The target is a 2'-5' RNA ligase family protein from Micrococcus, possibly one domain of the full protein. Its binding site comprises an exposed β-strand, nearby loops and an adjacent helix.

Target sequence: MPVDALELRLSAADDALVRDVWEALRAAGLPSQADHRSASNAPHVTLPSPAAPGGMITGDEAADAAAVVGPLLPAPLRVGGTVLFGRDRPTVAWLLEAQADLALAVERRAAQRDPTAFRPWIPHLSLARRVPRQDVGGVLAFVAPLTPREIVADRLLLWQPGPRTLTTLVAPSI

Starting minibinder (82 residues): QDYDEPPVTITADDVTYGFWLFYDKKTNVYWLDFIDDDDDDDDDVVLVFEGNATGDSVRARILIGGKWVRILITKDSVKVLN

The predicted pose of the binder on its target:
């Protein structure tokens, strides 16, 4: 079941950088996030979601997220390496490291909204999903020299897959 | 295939987990995937490379049993580093 998501989005420069990496993968004949056909397909970092019935994020919850996260943007996210999620056909992503103030604020908010769902936030940015086993080595080797040291998140969005709406909660400062 | 697939094990908190060790000879890349799929191992596998995934040895950490375990991967073994 698709669920609502809170997404950090990147500065224009880093959004373009990530899209270039996605396209380079696709152009090389490798699995890539660029193959994803959803209109909502964009570089992003998903915040921990509360475990709520139906997977909905209310207007009050979105406003709370904006109030907590907004003062901490723009935020640098150090790229700490590459991570594989899942079995058999993993997702290949960059592991990100948020500064302590952002990480604490995000994790504290998630824990308060659903204290029974204690899971550490593993901030990441996906490069390719459902990667066939025979391609994992190729993807990892290909992206290594293209990996930046840091990317900047400067906005927060609410994605609601049911109505297919994308709402800006925190806009970048001018 | 271009992969070497020796089985390896990692023990954390007295629980032993089995993995396939994959090696792609074309790219000199190592990674792990779970061998067994039982109810005790329903958690997603998360493998983080702490540098390049290539070379004679690769430093990584893996999330198993809710804990991060630091490991050193070579072409025929996996060692826990702490």

Binder residues 45–49, mostly in strand 4, pair through backbone hydrogen bonds with target T82, L84 and G86. Binder strands 2 and 3 cover the target helix from R133 to A141, and strand 3 also reaches target R87. All structures and effects come from prediction, and no binding was measured. Each mutant is compared with the parent sequence, meaning the best design up to that point.

## Mutant 1: E50F

Under E50F, the interface with the target is predicted to weaken. Binder E50 sits in the loop after strand 4 and has no stable target contact. The mutation trades a charge for an aromatic ring, but the complex cannot be modelled reliably, so the contacts offer no explanation. The parent sequence is kept.

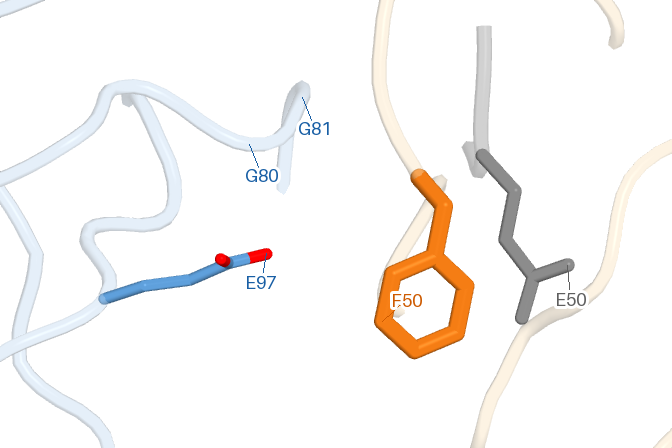
E50F near target G80, G81 and E97, with the old side chain gray, the new one orange and target residues blue. These views use one predicted model apiece and draw its polar contacts as dashes; some don't hold up in repeat predictions, and the text doesn't count them.

## Mutant 2: W31F+F49L

The W31F+F49L mutant is a weaker predicted binder than the parent sequence. In the parent, W31 on strand 3 lies against target L84, R133 and V136, while F49 on strand 4 covers target T82, L84 and L140. Both mutations shrink side chains around the same hydrophobic patch and may leave it underfilled. The mutant's placement is uncertain, and the pair is dropped.

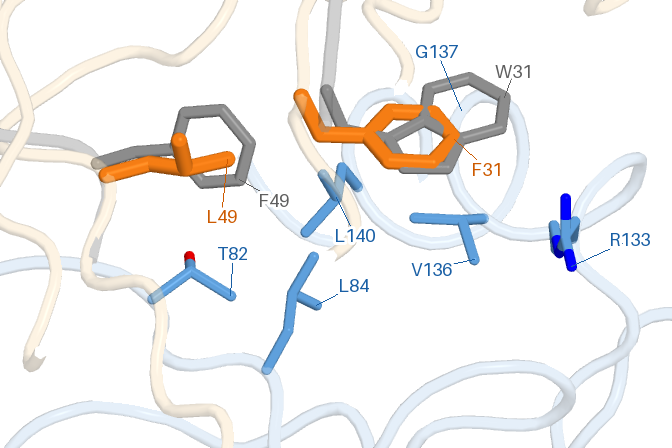
W31F+F49L with target T82, L84, R133, V136, G137 and L140.

## Mutant 3: W31F+V45F

If W31F+V45F is made, the binder is expected to bind better. F31 still touches target L84 and V136 but gives up R133. Loop residue 45 keeps its backbone hydrogen bond to target G86, and its packing shifts from R87 to G86. Binder D36 exchanges a backbone hydrogen bond to target R87 for a salt bridge, and binder D33 no longer sits near the like charge of target D88.

Neither mutation can be credited alone, but the tolerance of F31 points to F49L as the likelier liability in mutant 2. This becomes the parent sequence.

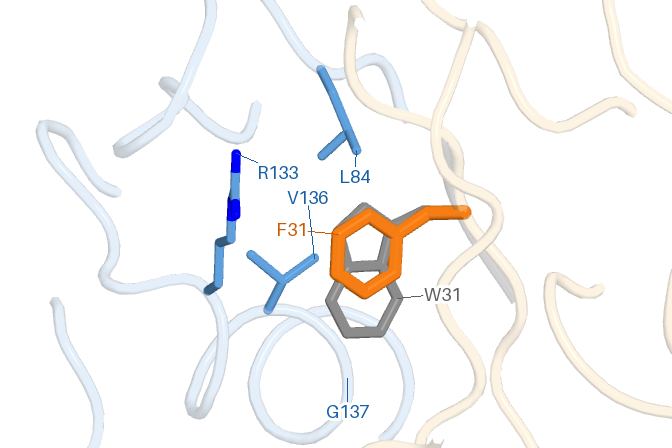
W31F with target L84, R133, V136 and G137.

## Mutant 4: F49N+L63R

For F49N+L63R, predicted binding is sharply down. Asparagine puts a small polar group where the F49 ring meets target L84 and L140. Arginine adds a charge on strand 5, where L63 only grazes target I122. Either could be a poor match for these nonpolar partners, though no dependable complex emerges to show it. Both are discarded.

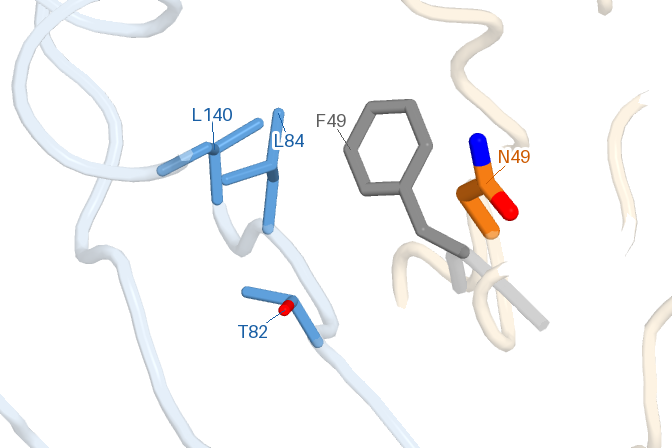
F49N with target T82, L84 and L140.

## Mutant 5: D24R+A53L

For binding to the target, D24R+A53L is predicted to be strongly detrimental. In the parent, D24 on strand 2 rests against target G137, and loop residue A53 against target L140. Both replacements are longer and may crowd the helix, and arginine also reverses a charge not far from target R133. The binder cannot be placed with confidence, and neither mutation is kept.

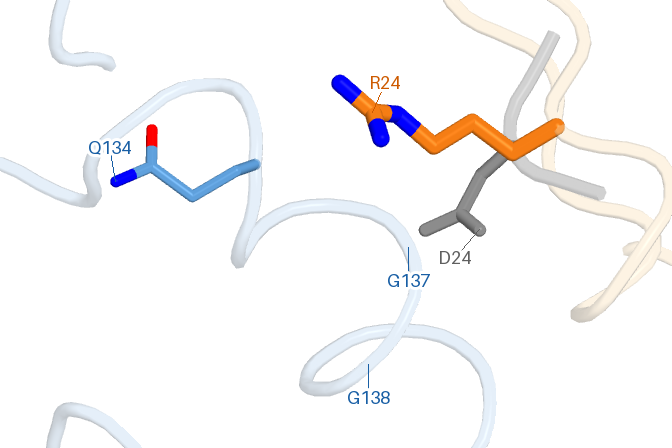
D24R near target Q134, G137 and G138, with the mutant overlaid on the parent's pose.

## Mutant 6: V48F+F49M

The V48F+F49M mutant's engagement with the target likely fades a great deal. Binder V48 normally fits against target V83 and L95, where a phenyl ring may be too large. At the next position, flexible methionine replaces the flat F49 ring. Both changes could disturb the pairing of strand 4, but the modelled arrangement is too uncertain to tell. The parent sequence stands.

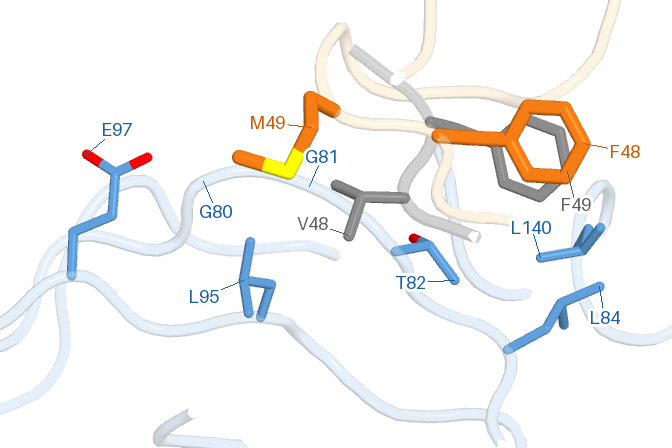
V48F+F49M near target T82, L84, L95 and L140, with the mutant overlaid on the parent's pose.

## Mutant 7: V48D

Under V48D, the predicted interface becomes much weaker, with no reliable binding geometry. Aspartate is close to valine in size, but it is charged, favors strands less and would face the nonpolar target residues V83 and L95. This single mutation suggests that the position needs a hydrophobic strand former, and V48 stays.

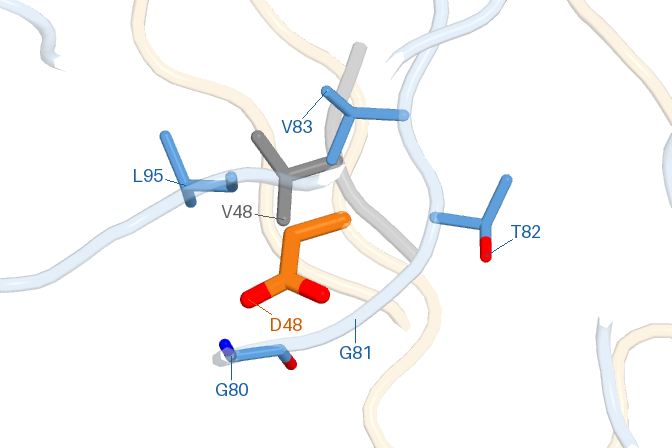
V48D with target T82, V83 and L95.

## Mutant 8: F22Y+F49Y

The F22Y+F49Y mutant is a far weaker predicted binder than the parent sequence. Each mutation adds only a hydroxyl, one to the strand 2 ring that touches target R133 and one to the ring beside target L84 and L140. Burying a hydroxyl without a hydrogen-bond partner is costly, which may apply at position 49. No trustworthy model separates the two effects, and both mutations are dropped.

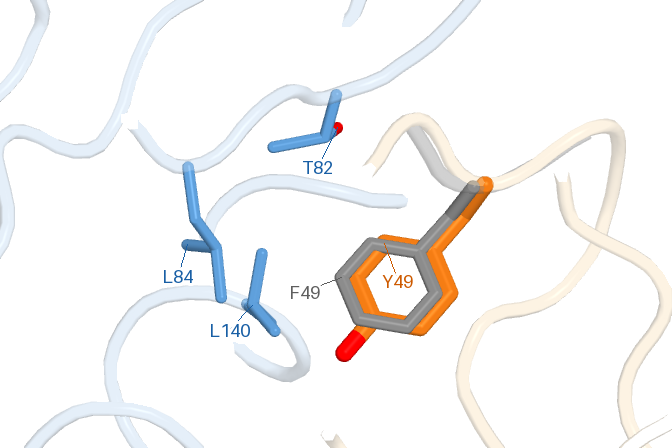
F49Y with target T82, L84 and L140.

## Mutant 9: F34K+F49W

If F34K+F49W is made, the binder is expected to bind much worse. F34 on strand 3 lies against target R87, so lysine would bring like charges together. Tryptophan keeps position 49 aromatic but may exceed the space between target T82, L84 and L140. These remain inferences because the complex is poorly defined. The parent sequence is unchanged.

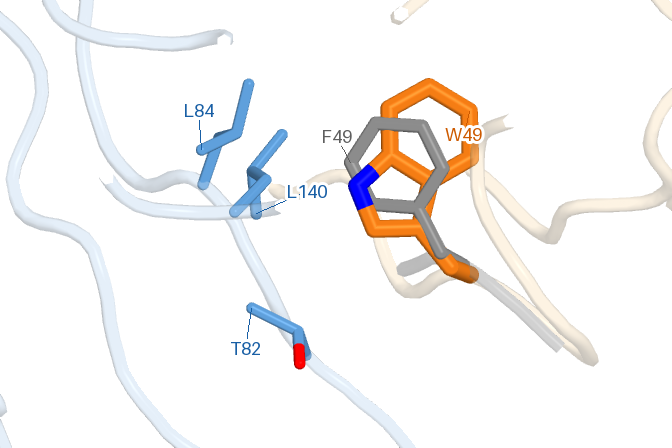
F49W near target T82, L84 and L140, with the mutant overlaid on the parent's pose.

## Mutant 10: F34T+V46I

For F34T+V46I, predicted binding is essentially flat. T34 still touches target R87, and I46 on strand 4 meets target F85 and I122 just as valine does. The salt bridge to target R87 passes from binder D36 to D37. Position 34 apparently does not require a ring, and position 46 accepts another β-branched hydrophobe. With no clear gain, neither is carried forward.

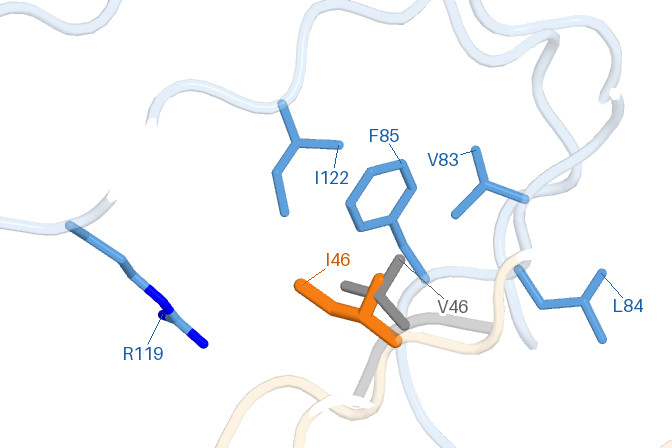
V46I with target V83, L84, F85, R119 and I122.

## Mutant 11: A53P

For binding to the target, A53P is predicted to be beneficial. Proline keeps alanine's contact with target L140, and neighboring binder T54 now reaches target A141. Binder D44 gains a salt bridge to target R119, while D36 and D40 lose theirs to R87. Binder F49 loses its packing against target T82, and binder D33 again approaches target D88.

Given these mixed changes, a plausible reading is that proline stiffens the loop against the helix while staying compact. A53P joins the parent sequence.

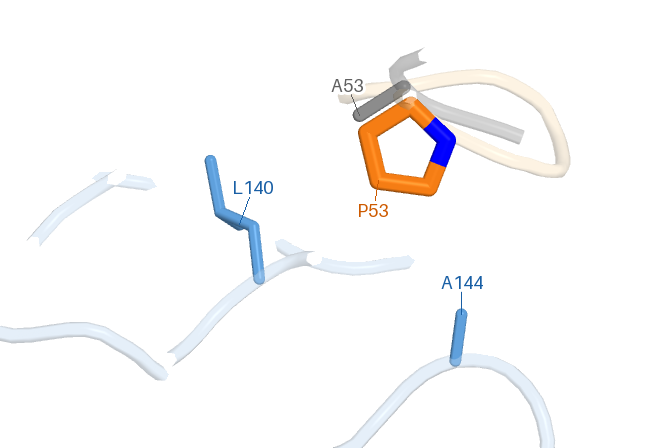
A53P with target L140 and A144.

## Mutant 12: D36P+L63F

The D36P+L63F mutant's engagement with the target likely intensifies. Loop residue D36 has only a marginal contact with target R87, whereas P36 sits against it. Likewise, L63 merely brushes target I122, whereas the larger F63 reaches both P120 and I122. Binder V46 also picks up target V83, while the contact between binder T54 and target A141 disappears. Fuller nonpolar packing at either mutated position could explain the gain, and both are carried forward.

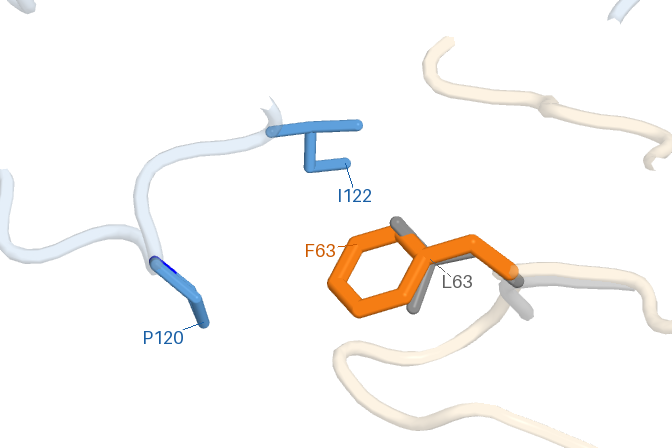
L63F with target P120 and I122.

## Mutant 13: F49L

Under F49L, the interface is predicted to become much weaker. L49 preserves the backbone hydrogen bond to target T82 but loses the ring's contacts with L84 and L140. Farther away, binder P36 separates from target R87 and binder F63 from target I122.

This mutant isolates position 49 and indicates that hydrophobicity and strand pairing are not enough. Phenylalanine's shape seems necessary to span the target's strand and helix, in keeping with every earlier replacement here. F49 is retained.

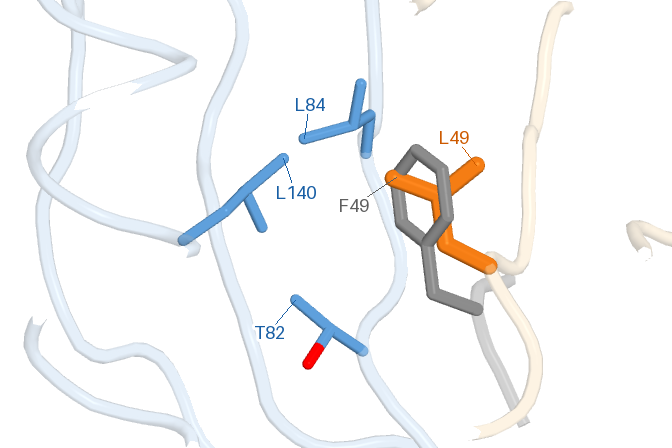
F49L with target T82, L84 and L140.

## Mutant 14: Y3F+L47F

The Y3F+L47F mutant is a stronger predicted binder than the parent sequence. Y3, in the N-terminal loop, skims target R133, while F3 has no persistent contact. On strand 4, F47 keeps leucine's backbone hydrogen bond and side-chain contact with target L84. Binder D33, V46 and F49 gain contacts with target R133, I122 and T82, respectively, while binder D24, V46 and V48 lose those with target G137, V83 and L95.

A broader ring over target L84 is the more plausible cause, although it is not tested alone. Both mutations enter the parent sequence.

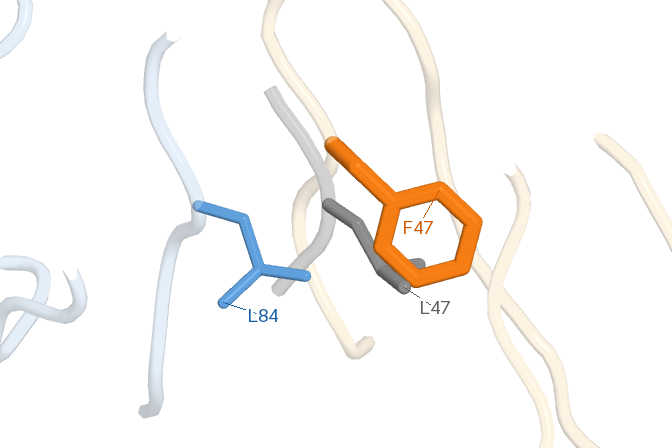
L47F with target L84.

## Mutant 15: F3Y+P7K

If F3Y+P7K is made, the binder is expected to bind better. The restored Y3 lightly touches target Q134, and position 7 on strand 1 has no lasting target contact as either proline or lysine. Binder T27 loses its contact with target A141. The contacts do not explain the gain, though removing a proline might help strand 1 form. The pair is adopted, so F47 remains while Y3F is reversed.

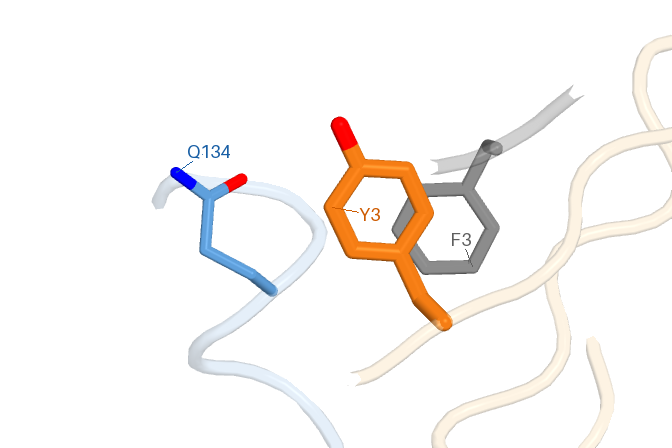
F3Y near target Q134, with the old binder overlaid on the new pose.

## Mutant 16: D42P+E50F

For D42P+E50F, predicted binding is steeply down. Loop position 42 only just reaches target R87 before and after, and F50, like E50, finds no stable partner. Elsewhere, binder E5 loses a salt bridge to target R133, binder D33 loses its packing against that arginine, and binder F22 leaves target Q134. Contacts gained by binder T27 with target A141 and binder F63 with target I122 evidently do not compensate. The effect appears indirect, and E50F is suspect given mutant 1. Neither mutation is kept.

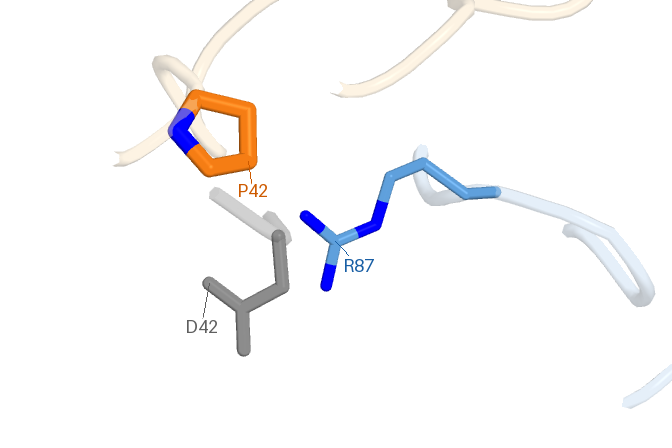
D42P near target R87, with the old binder overlaid on the new pose.

## Best design

Mutant 15 is the best design overall. It differs from the start by P7K+W31F+D36P+V45F+L47F+A53P+L63F, has a confidently modelled interface and is predicted to bind far better.

Final sequence: QDYDEPKVTITADDVTYGFWLFYDKKTNVYFLDFIPDDDDDDDDFVFVFEGNPTGDSVRARIFIGGKWVRILITKDSVKVLN

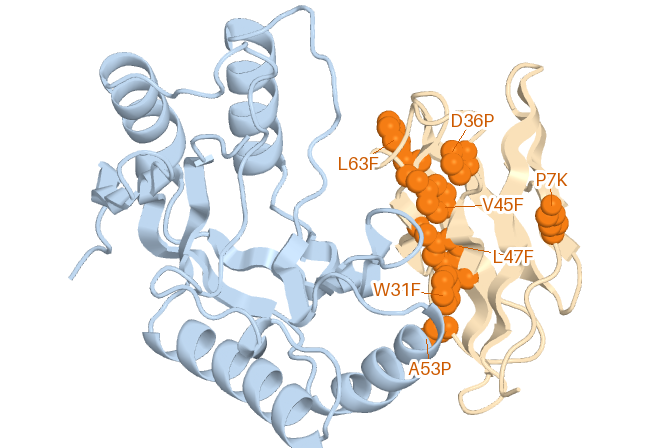
The whole final complex, with the target pale blue, the binder pale orange and side chains that differ from the start as orange spheres.

## What the target favors

The predictions favor a binder strand that pairs with target T82, L84 and G86 and presents hydrophobic side chains on both faces. Binder F49, bridging target L84 and L140, is the best-supported requirement. F31 and F47 complete an aromatic cluster around target L84. On the other face, binder position 48 suits valine against target V83, and position 46 takes valine or isoleucine against target F85 and I122.

Around this core, the models favor proline at binder position 53 against target L140. F45 at target G86, P36 at target R87 and F63 at target P120 also fit, although each is supported only as part of a pair. Acidic binder residues suit the flanking arginines, with E5 and D33 meeting target R133 and D44 meeting target R119.

The predictions argue against replacing binder F49, putting aspartate at position 48 or introducing phenylalanine at position 50. On the less direct evidence of double mutants, they also discourage a ring at position 48, longer side chains at 24 and 53, and positive charges at 34 and 63.